# Side-chain replacements in a minibinder against the molybdopterin synthase sulfur carrier subunit

The target was the sulfur carrier subunit of molybdopterin synthase from Alphaproteobacteria. Its site was a largely hydrophobic patch of strands bordered by loops, with basic side chains around it.

Target sequence: MNLKYFAWIAEIIDKREESLEIPSGIETIGQLIDYLSSIDEAYKKAFEKRKSIKFAVNRVLVNENELISKADEVAFFPPMTGG

Starting design, a helical minibinder of 94 residues: SMFGVLEQILNAEDPDRMMALAEKLMKLLDPEEEKQRLAIEILVGFKGIAEELKKAAEAGDKKKYADRVEDVRFYKAVLKNLMKQIRAEIEANQ

Co-folded model of the target and the binder:
Amino acid sequence: MNLKYFAWIAEIIDKREESLEIPSGIETIGQLIDYLSSIDEAYKKAFEKRKSIKFAVNRVLVNENELISKADEVAFFPPMTGG
Amino acid sequence: SMFGVLEQILNAEDPDRMMALAEKLMKLLDPEEEKQRLAIEILVGFKGIAEELKKAAEAGDKKKYADRVEDVRFYKAVLKNLMKQIRAEIEANQ
């Protein structure tokens, strides 16, 4: 799975993209965020503001309940810069 | 029409034109409609990315410029997909 981070999210995580093998049992964007937050403080810090973060699966805007089992790309981006 | 302005945004390569067209499209969208409100939010982010693209070009910062170009392409793709859904909703209600 390819993960992409934009704007201030990428700055906090200190990367713009990565290829990651997702553990079994993680099926939604919300669960993915919880997993990432559990493995590194940079992700935890970035996703403290998850209510201010938009999600896209294969460049289609989705919410936290969207399934990721067939996603090629999951992106995290803010709806506005600085706002 | 909002869809005509969208096409201009998708083809725009100049940051000042991107920002002006984004403002124009935001004025045509109805913030009381959920998907159109989401499009306004995406357009605000797009304007900010266009401004950063302009600043990176002025500073000669090649890496930041390349990153902002990728950001512009991504925001255009998300906006295009969202506006396609808005078009379908409008047509379904006619």

Binder helix 4 lay across target F6 and F77 and reached target R16 and R59, while helix 3 met target K54, L61 and F77. Below, residues belong to the binder unless marked as the target's. All structures and binding outcomes came from computed predictions of the interface, and none was measured. Each mutant was compared with its parent sequence, the best design up to that point.

## L to N at position 38, E to A at position 52

In helix 3, L38 rested against target L61, while E52 had no lasting target contact. In the presence of these replacements, predicted binding appeared enhanced, and the mutant became the parent sequence. N38 still met target L61 and A52 stayed out of contact, so the contacts did not explain the gain.

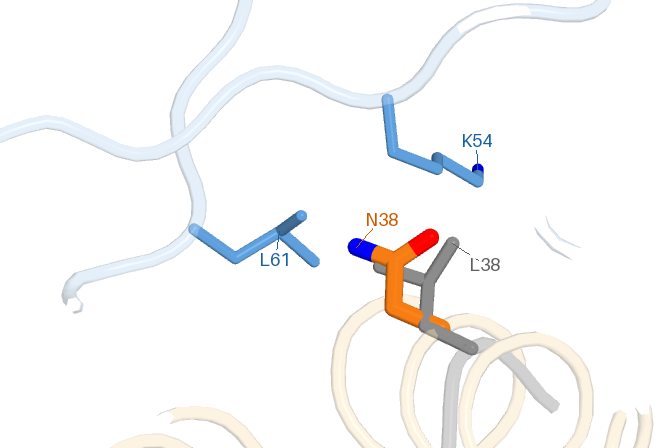
L to N at position 38, with the old side chain in gray, the new one in orange, and target K54 and L61 in blue. Here and below, any dashes link polar atoms that lie close in one sampled model; the text follows the consensus of the predictions, so the two can differ.

## N to D at position 38, F to R at position 74

N38 touched target L61, and F74 in helix 4 sat among target F6, R59, A75 and F77. The modelled interaction suffered greatly, and the parent was kept. D38 formed a salt bridge with target K54. R74 retained both aromatic partners and paired with target E73, but lay near the like charge of target R59. A cation probably suited this hydrophobic, arginine-edged patch poorly, although neither replacement was tested alone.

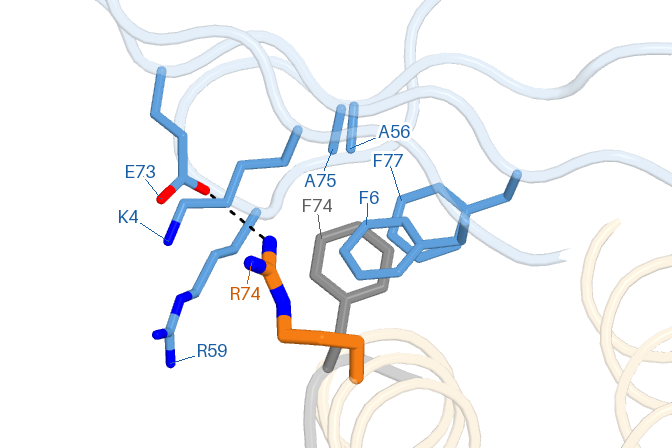
F to R at position 74, with target F6, R59, E73 and F77.

## F to L at position 74, A to V at position 77

F74 covered the hydrophobic patch, and A77, a turn along helix 4, touched target R59. Of the two sequences, the better predicted binder was by far the parent. L74 kept only target F6, and although V77 still met target R59, neighbouring V78 no longer did. Leucine apparently covered less of the patch than the ring had.

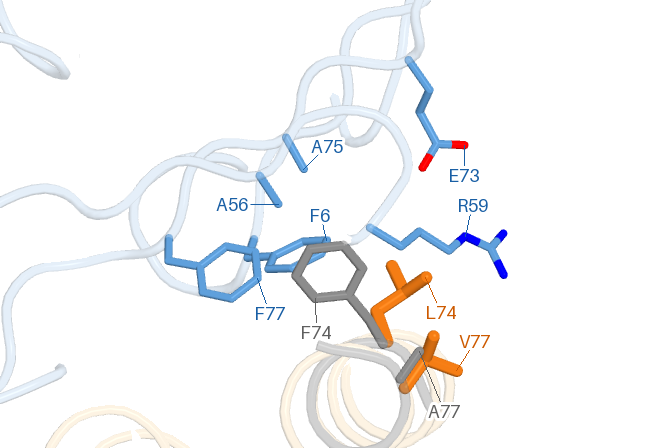
F to L at position 74 and A to V at position 77, with target F6, R59 and F77.

## E to Y at position 41, L to F at position 82

E41 in helix 3 formed a salt bridge with target K54, and L82 in helix 4 grazed target L61. With these replacements, computed binding appeared sharply diminished. The mutant could not be placed reliably on the target, leaving its contacts unknown. Loss of the charge pair or added aromatic bulk may have contributed.

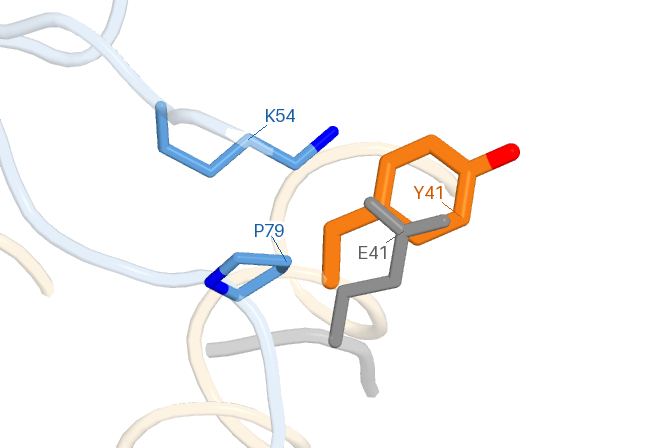
E to Y at position 41, with target K54 and P79.

## F to V at position 74, Q to E at position 85

F74 spanned target F6, R59, A75 and F77, whereas Q85, late in helix 4, only brushed target V60. The predicted interaction suffered severely. E85 remained marginal, V74 did not reach target A75, and Y75 lost its hydrogen bond to the backbone of target P78. The short, branched valine probably filled the site incompletely.

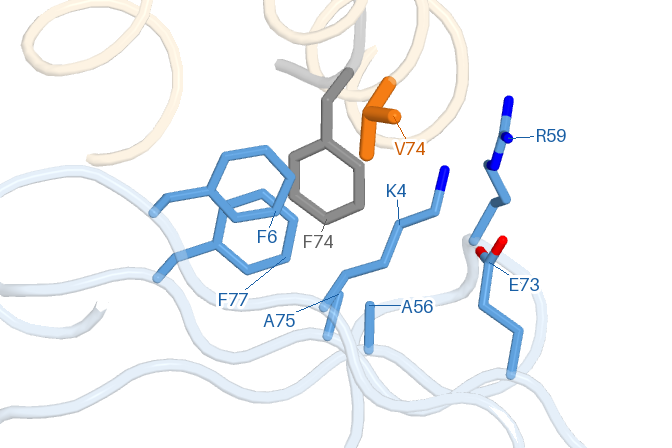
F to V at position 74, with target F6, R59, A75 and F77.

## N to E at position 38, V to L at position 78

N38 lay against target L61, and V78 in helix 4 against target R59 and F77. Between parent and mutant, the better modelled binder was the parent. E38 and L78 kept the same partners, so the contacts offered no clear cause. Leucine may have fitted less well in a space suited to valine.

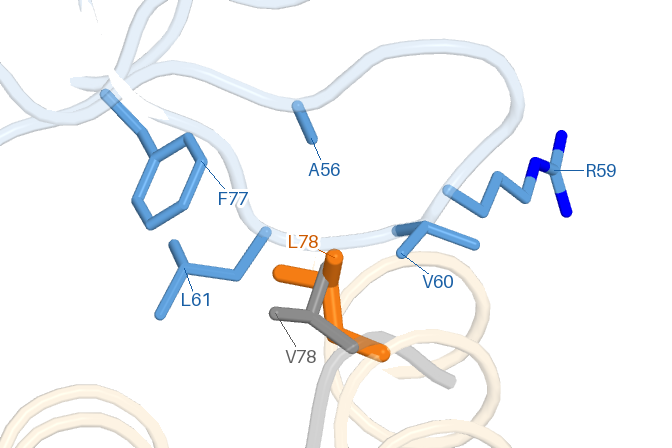
V to L at position 78, with target R59, L61 and F77.

## D to H at position 67, N to K at position 81

In helix 4, D67 held target R16 through a salt bridge and a backbone hydrogen bond. N81 hydrogen-bonded to the backbone of target R59 and touched target V60. In the presence of the replacements, predicted binding appeared diminished. H67 merely leaned on target R16, while K81 bonded to the backbone of target N58 and lay against target R59. Removing an acid and adding a base likely matched these arginines poorly.

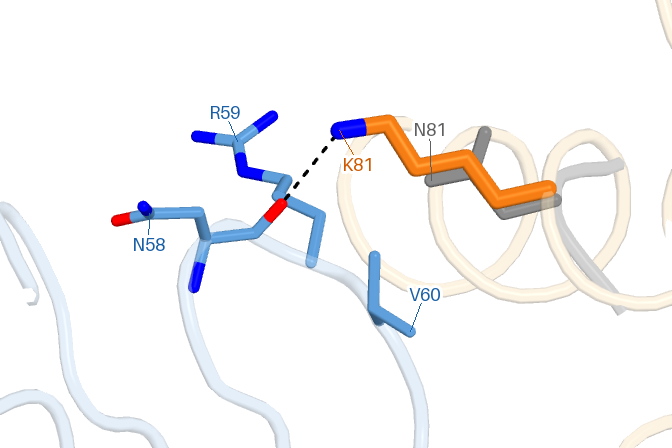
N to K at position 81, with target N58, R59 and V60.

## I to L at position 49, D to L at position 71, F to Y at position 74, V to M at position 78

I49 in helix 3 touched target T81, D71 met target F6 and paired with target R16, and F74 and V78 shared target R59 and F77. The computed interaction suffered heavily. The binder shifted, bringing L49 and L71 onto target M80. M78 kept its partners, L71 lacked the salt bridge, and Y74 hydrogen-bonded to target E73 but left target F77. Several helix 3 contacts also disappeared, suggesting a general misfit that could not be assigned to one replacement.

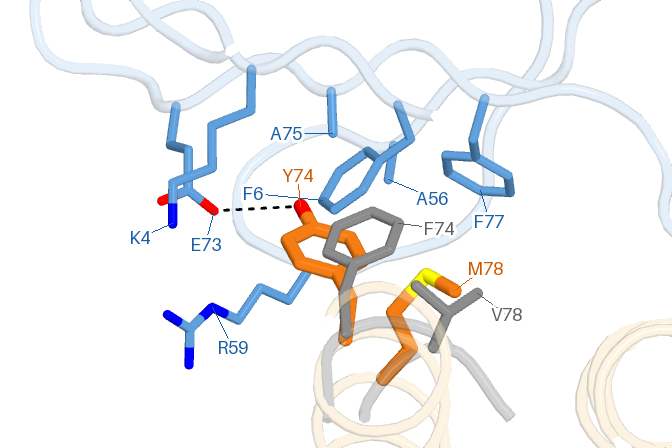
F to Y at position 74 and V to M at position 78, with target F6, R59, E73 and F77.

## I to M at position 42, V to I at position 78

I42 in helix 3 and V78 both contacted target F77, and V78 also met target R59. Of the two designs, the parent was expected to bind better. M42 retained target F77, but I78 lost it, and E41 no longer lay snugly against target K54. The altered shapes may have disturbed how the two helices sat on the target.

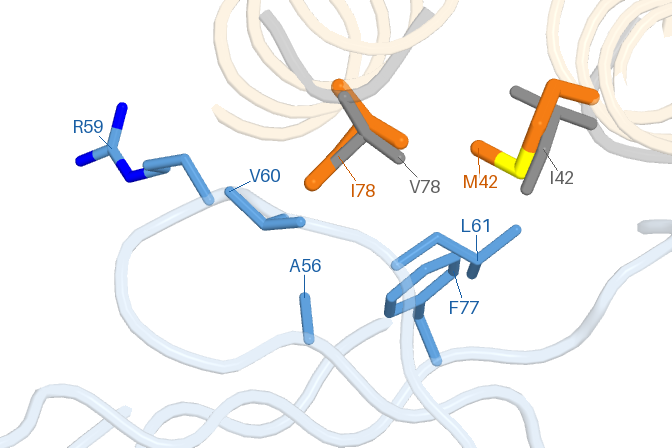
V to I at position 78 and I to M at position 42, with target R59, L61 and F77.

## V to I at position 44, F to D at position 74

V44 in helix 3 rested on target M80, and F74 on the hydrophobic patch. With this pair, predicted binding appeared greatly diminished. No dependable arrangement of the complex emerged. Burying a small carboxylate in place of a ring would plausibly be costly, since it must shed water.

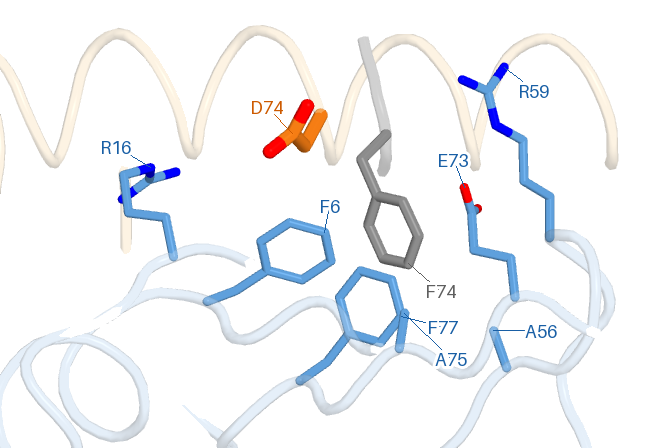
F to D at position 74, with target F6, R59, A75 and F77.

## N to S at position 38, G to P at position 48, R to K at position 68, N to H at position 81

N38 met target L61, G48 grazed target T81, R68 lay near the like-charged target R16, and N81 bonded to the backbone of target R59. The modelled interaction suffered. S38 scarcely reached target L61, and P48 and K68 had no stable partners. H81 touched target R59 and V60 without the hydrogen bond, and Y75 lost its bond to target P78. These losses, or proline straining helix 3, could have been responsible.

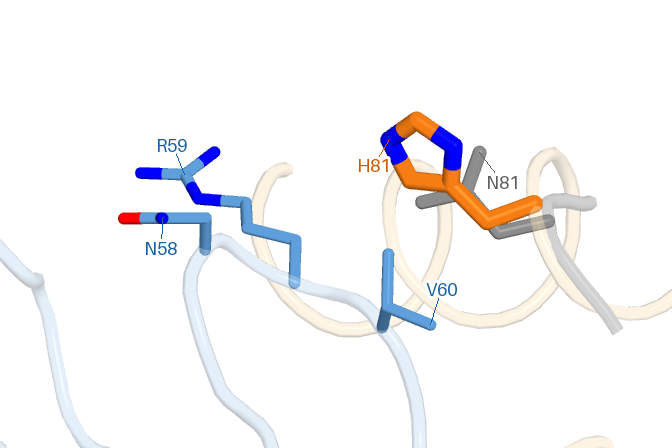
N to H at position 81, with target N58, R59 and V60.

## V to I at position 44, F to L at position 74

V44 contacted target M80, and F74 contacted target F6, R59, A75 and F77. The better predicted binder of the two was the parent sequence. I44 only skimmed the target's tail, and L74 lost target R59 while keeping its other partners. This fuller coverage may explain why the drop was smaller than in the earlier L74 mutant, though the accompanying replacement also differed.

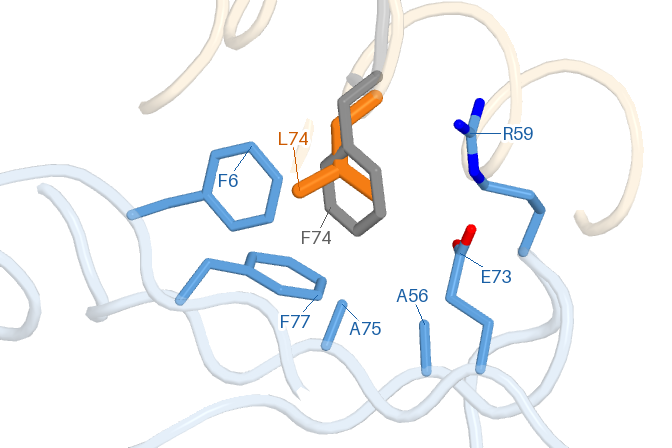
F to L at position 74, with target F6, R59, A75 and F77.

## E to M at position 33, V to G at position 44

E33, in a loop, had no persistent target contact, while V44 lay on target M80. In the presence of both replacements, computed binding appeared enhanced, and they were carried forward. M33 remained out of contact and G44 hardly reached target M80. Elsewhere, I42 gained target L61 and D71 lost target F6. Removing the valine side chain may have let helix 3 settle differently, but its effect was not isolated.

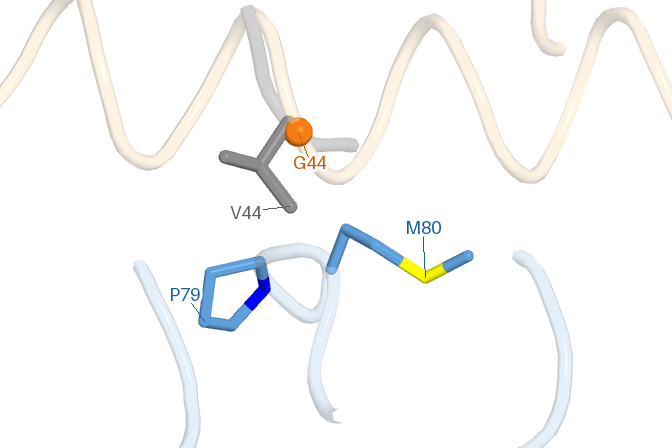
V to G at position 44, with target P79 and M80.

## E to R at position 41, I to E at position 42

In the new parent, E41 paired with target K54 and I42 rested on target L61. The predicted interaction suffered greatly, and the mutant was discarded. E42 took over the salt bridge, R41 only brushed target M80, and N38 lost target L61. Moving the acid along by one residue thus preserved the charge pair, apparently at the expense of hydrophobic contact.

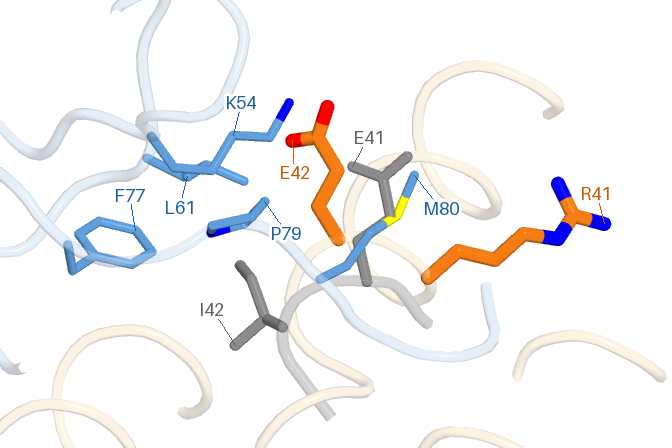
I to E at position 42 and E to R at position 41, with target K54, L61 and M80.

## N to D at position 38, V to D at position 78

N38 touched target L61, and V78 sat against target R59 and F77. Of parent and mutant, the parent was much the better modelled binder. The mutant's placement was too uncertain to assign contacts. Despite the basic residues nearby, carboxylates were probably unwelcome against the target's leucine and phenylalanine.

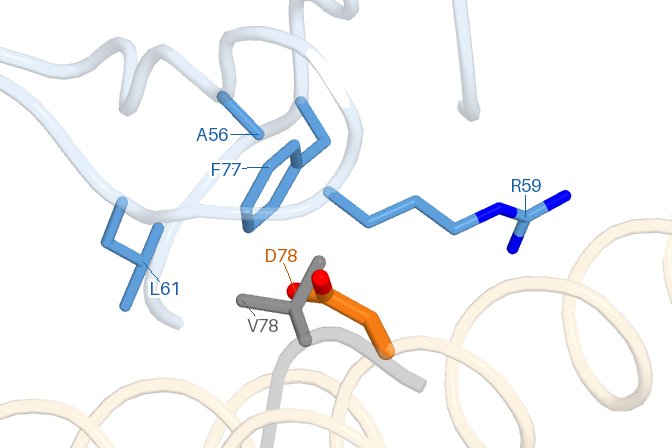
V to D at position 78, with target R59, L61 and F77.

## D to T at position 67, V to I at position 78

D67 was salt-bridged and hydrogen-bonded to target R16, and V78 met target R59 and F77. With these replacements, predicted binding appeared diminished. T67 still touched target R16 but made neither polar interaction, while I78 kept both partners. The lost charge pair was a plausible cause, as was the extra bulk at position 78.

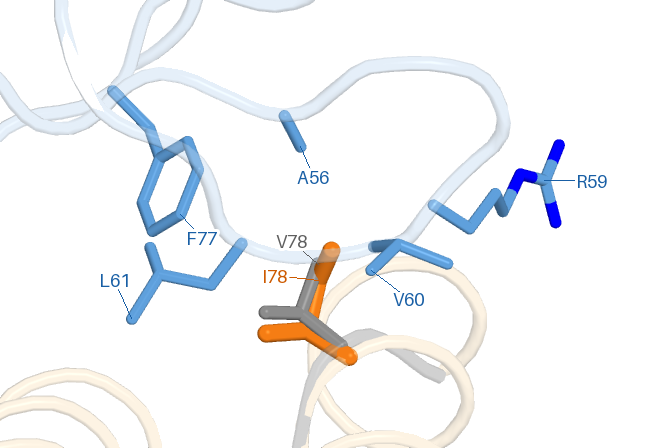
V to I at position 78, with target R59 and F77.

## D to E at position 14, M to Q at position 18, A to E at position 52, Y to E at position 65

D14 lay in a loop, M18 in helix 2, A52 in helix 3 and Y65 in helix 4, all without sustained target contact. The computed interaction benefited, and the replacements were kept. The new residues also stayed out of contact, but R68 gained a salt bridge with target E11, D71 regained target F6, and A77 left target R59. Added negative charge may have complemented the basic site from a distance, though no direct contact explained the result.

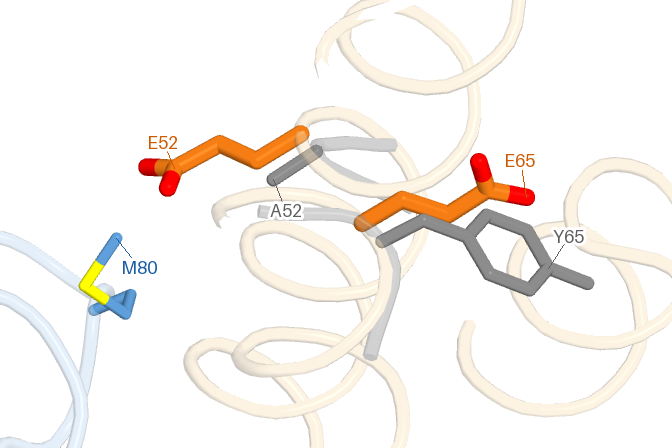
A to E at position 52 and Y to E at position 65, with target M80.

## Final design and interface preferences

That last mutant was the best design overall, with a confidently modelled interface and far better predicted binding than the start. It carried E14, Q18, M33, N38, G44 and E65, and position 52 had returned to glutamate.

Final sequence: SMFGVLEQILNAEEPDRQMALAEKLMKLLDPEMEKQRNAIEILGGFKGIAEELKKAAEAGDKKKEADRVEDVRFYKAVLKNLMKQIRAEIEANQ

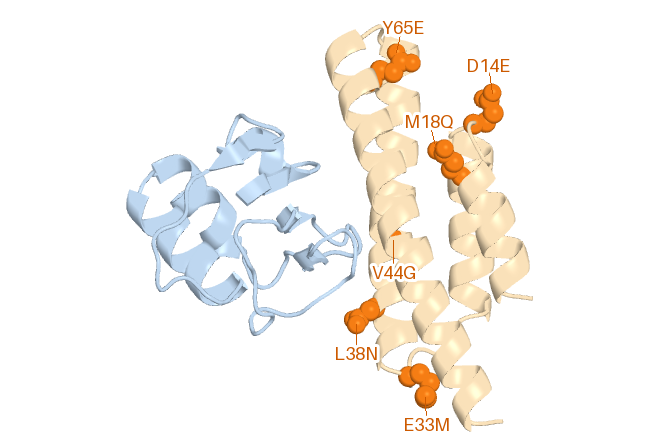
The final complex, with the target in pale blue, the binder in pale orange and side chains that differ from the start as orange spheres.

The predictions favored preserving the central contacts, as the gains came from peripheral or non-contacting positions. Because replacements always came in groups, preferences at single positions remained inferences. The favored hydrophobic core had phenylalanine at 74 over target F6, A75 and F77, a compact valine at 78 against target R59 and F77, and isoleucine at 42 on target L61 and F77.

Around this core, the predictions favored acids at 67, 70 and 71 facing target R16, and glutamate at 41 facing target K54. Tyrosine at 75 and asparagine at 81 supplied hydrogen bonds to the target backbone, although positions 70 and 75 were never varied. Neutral asparagine at 38 and glycine at 44 suited the edge. The changes to avoid, according to the predictions, were exchanging F74 even for tyrosine, enlarging or charging V78, placing acids at 38 or 42, and giving up the salt bridges to target R16 and K54.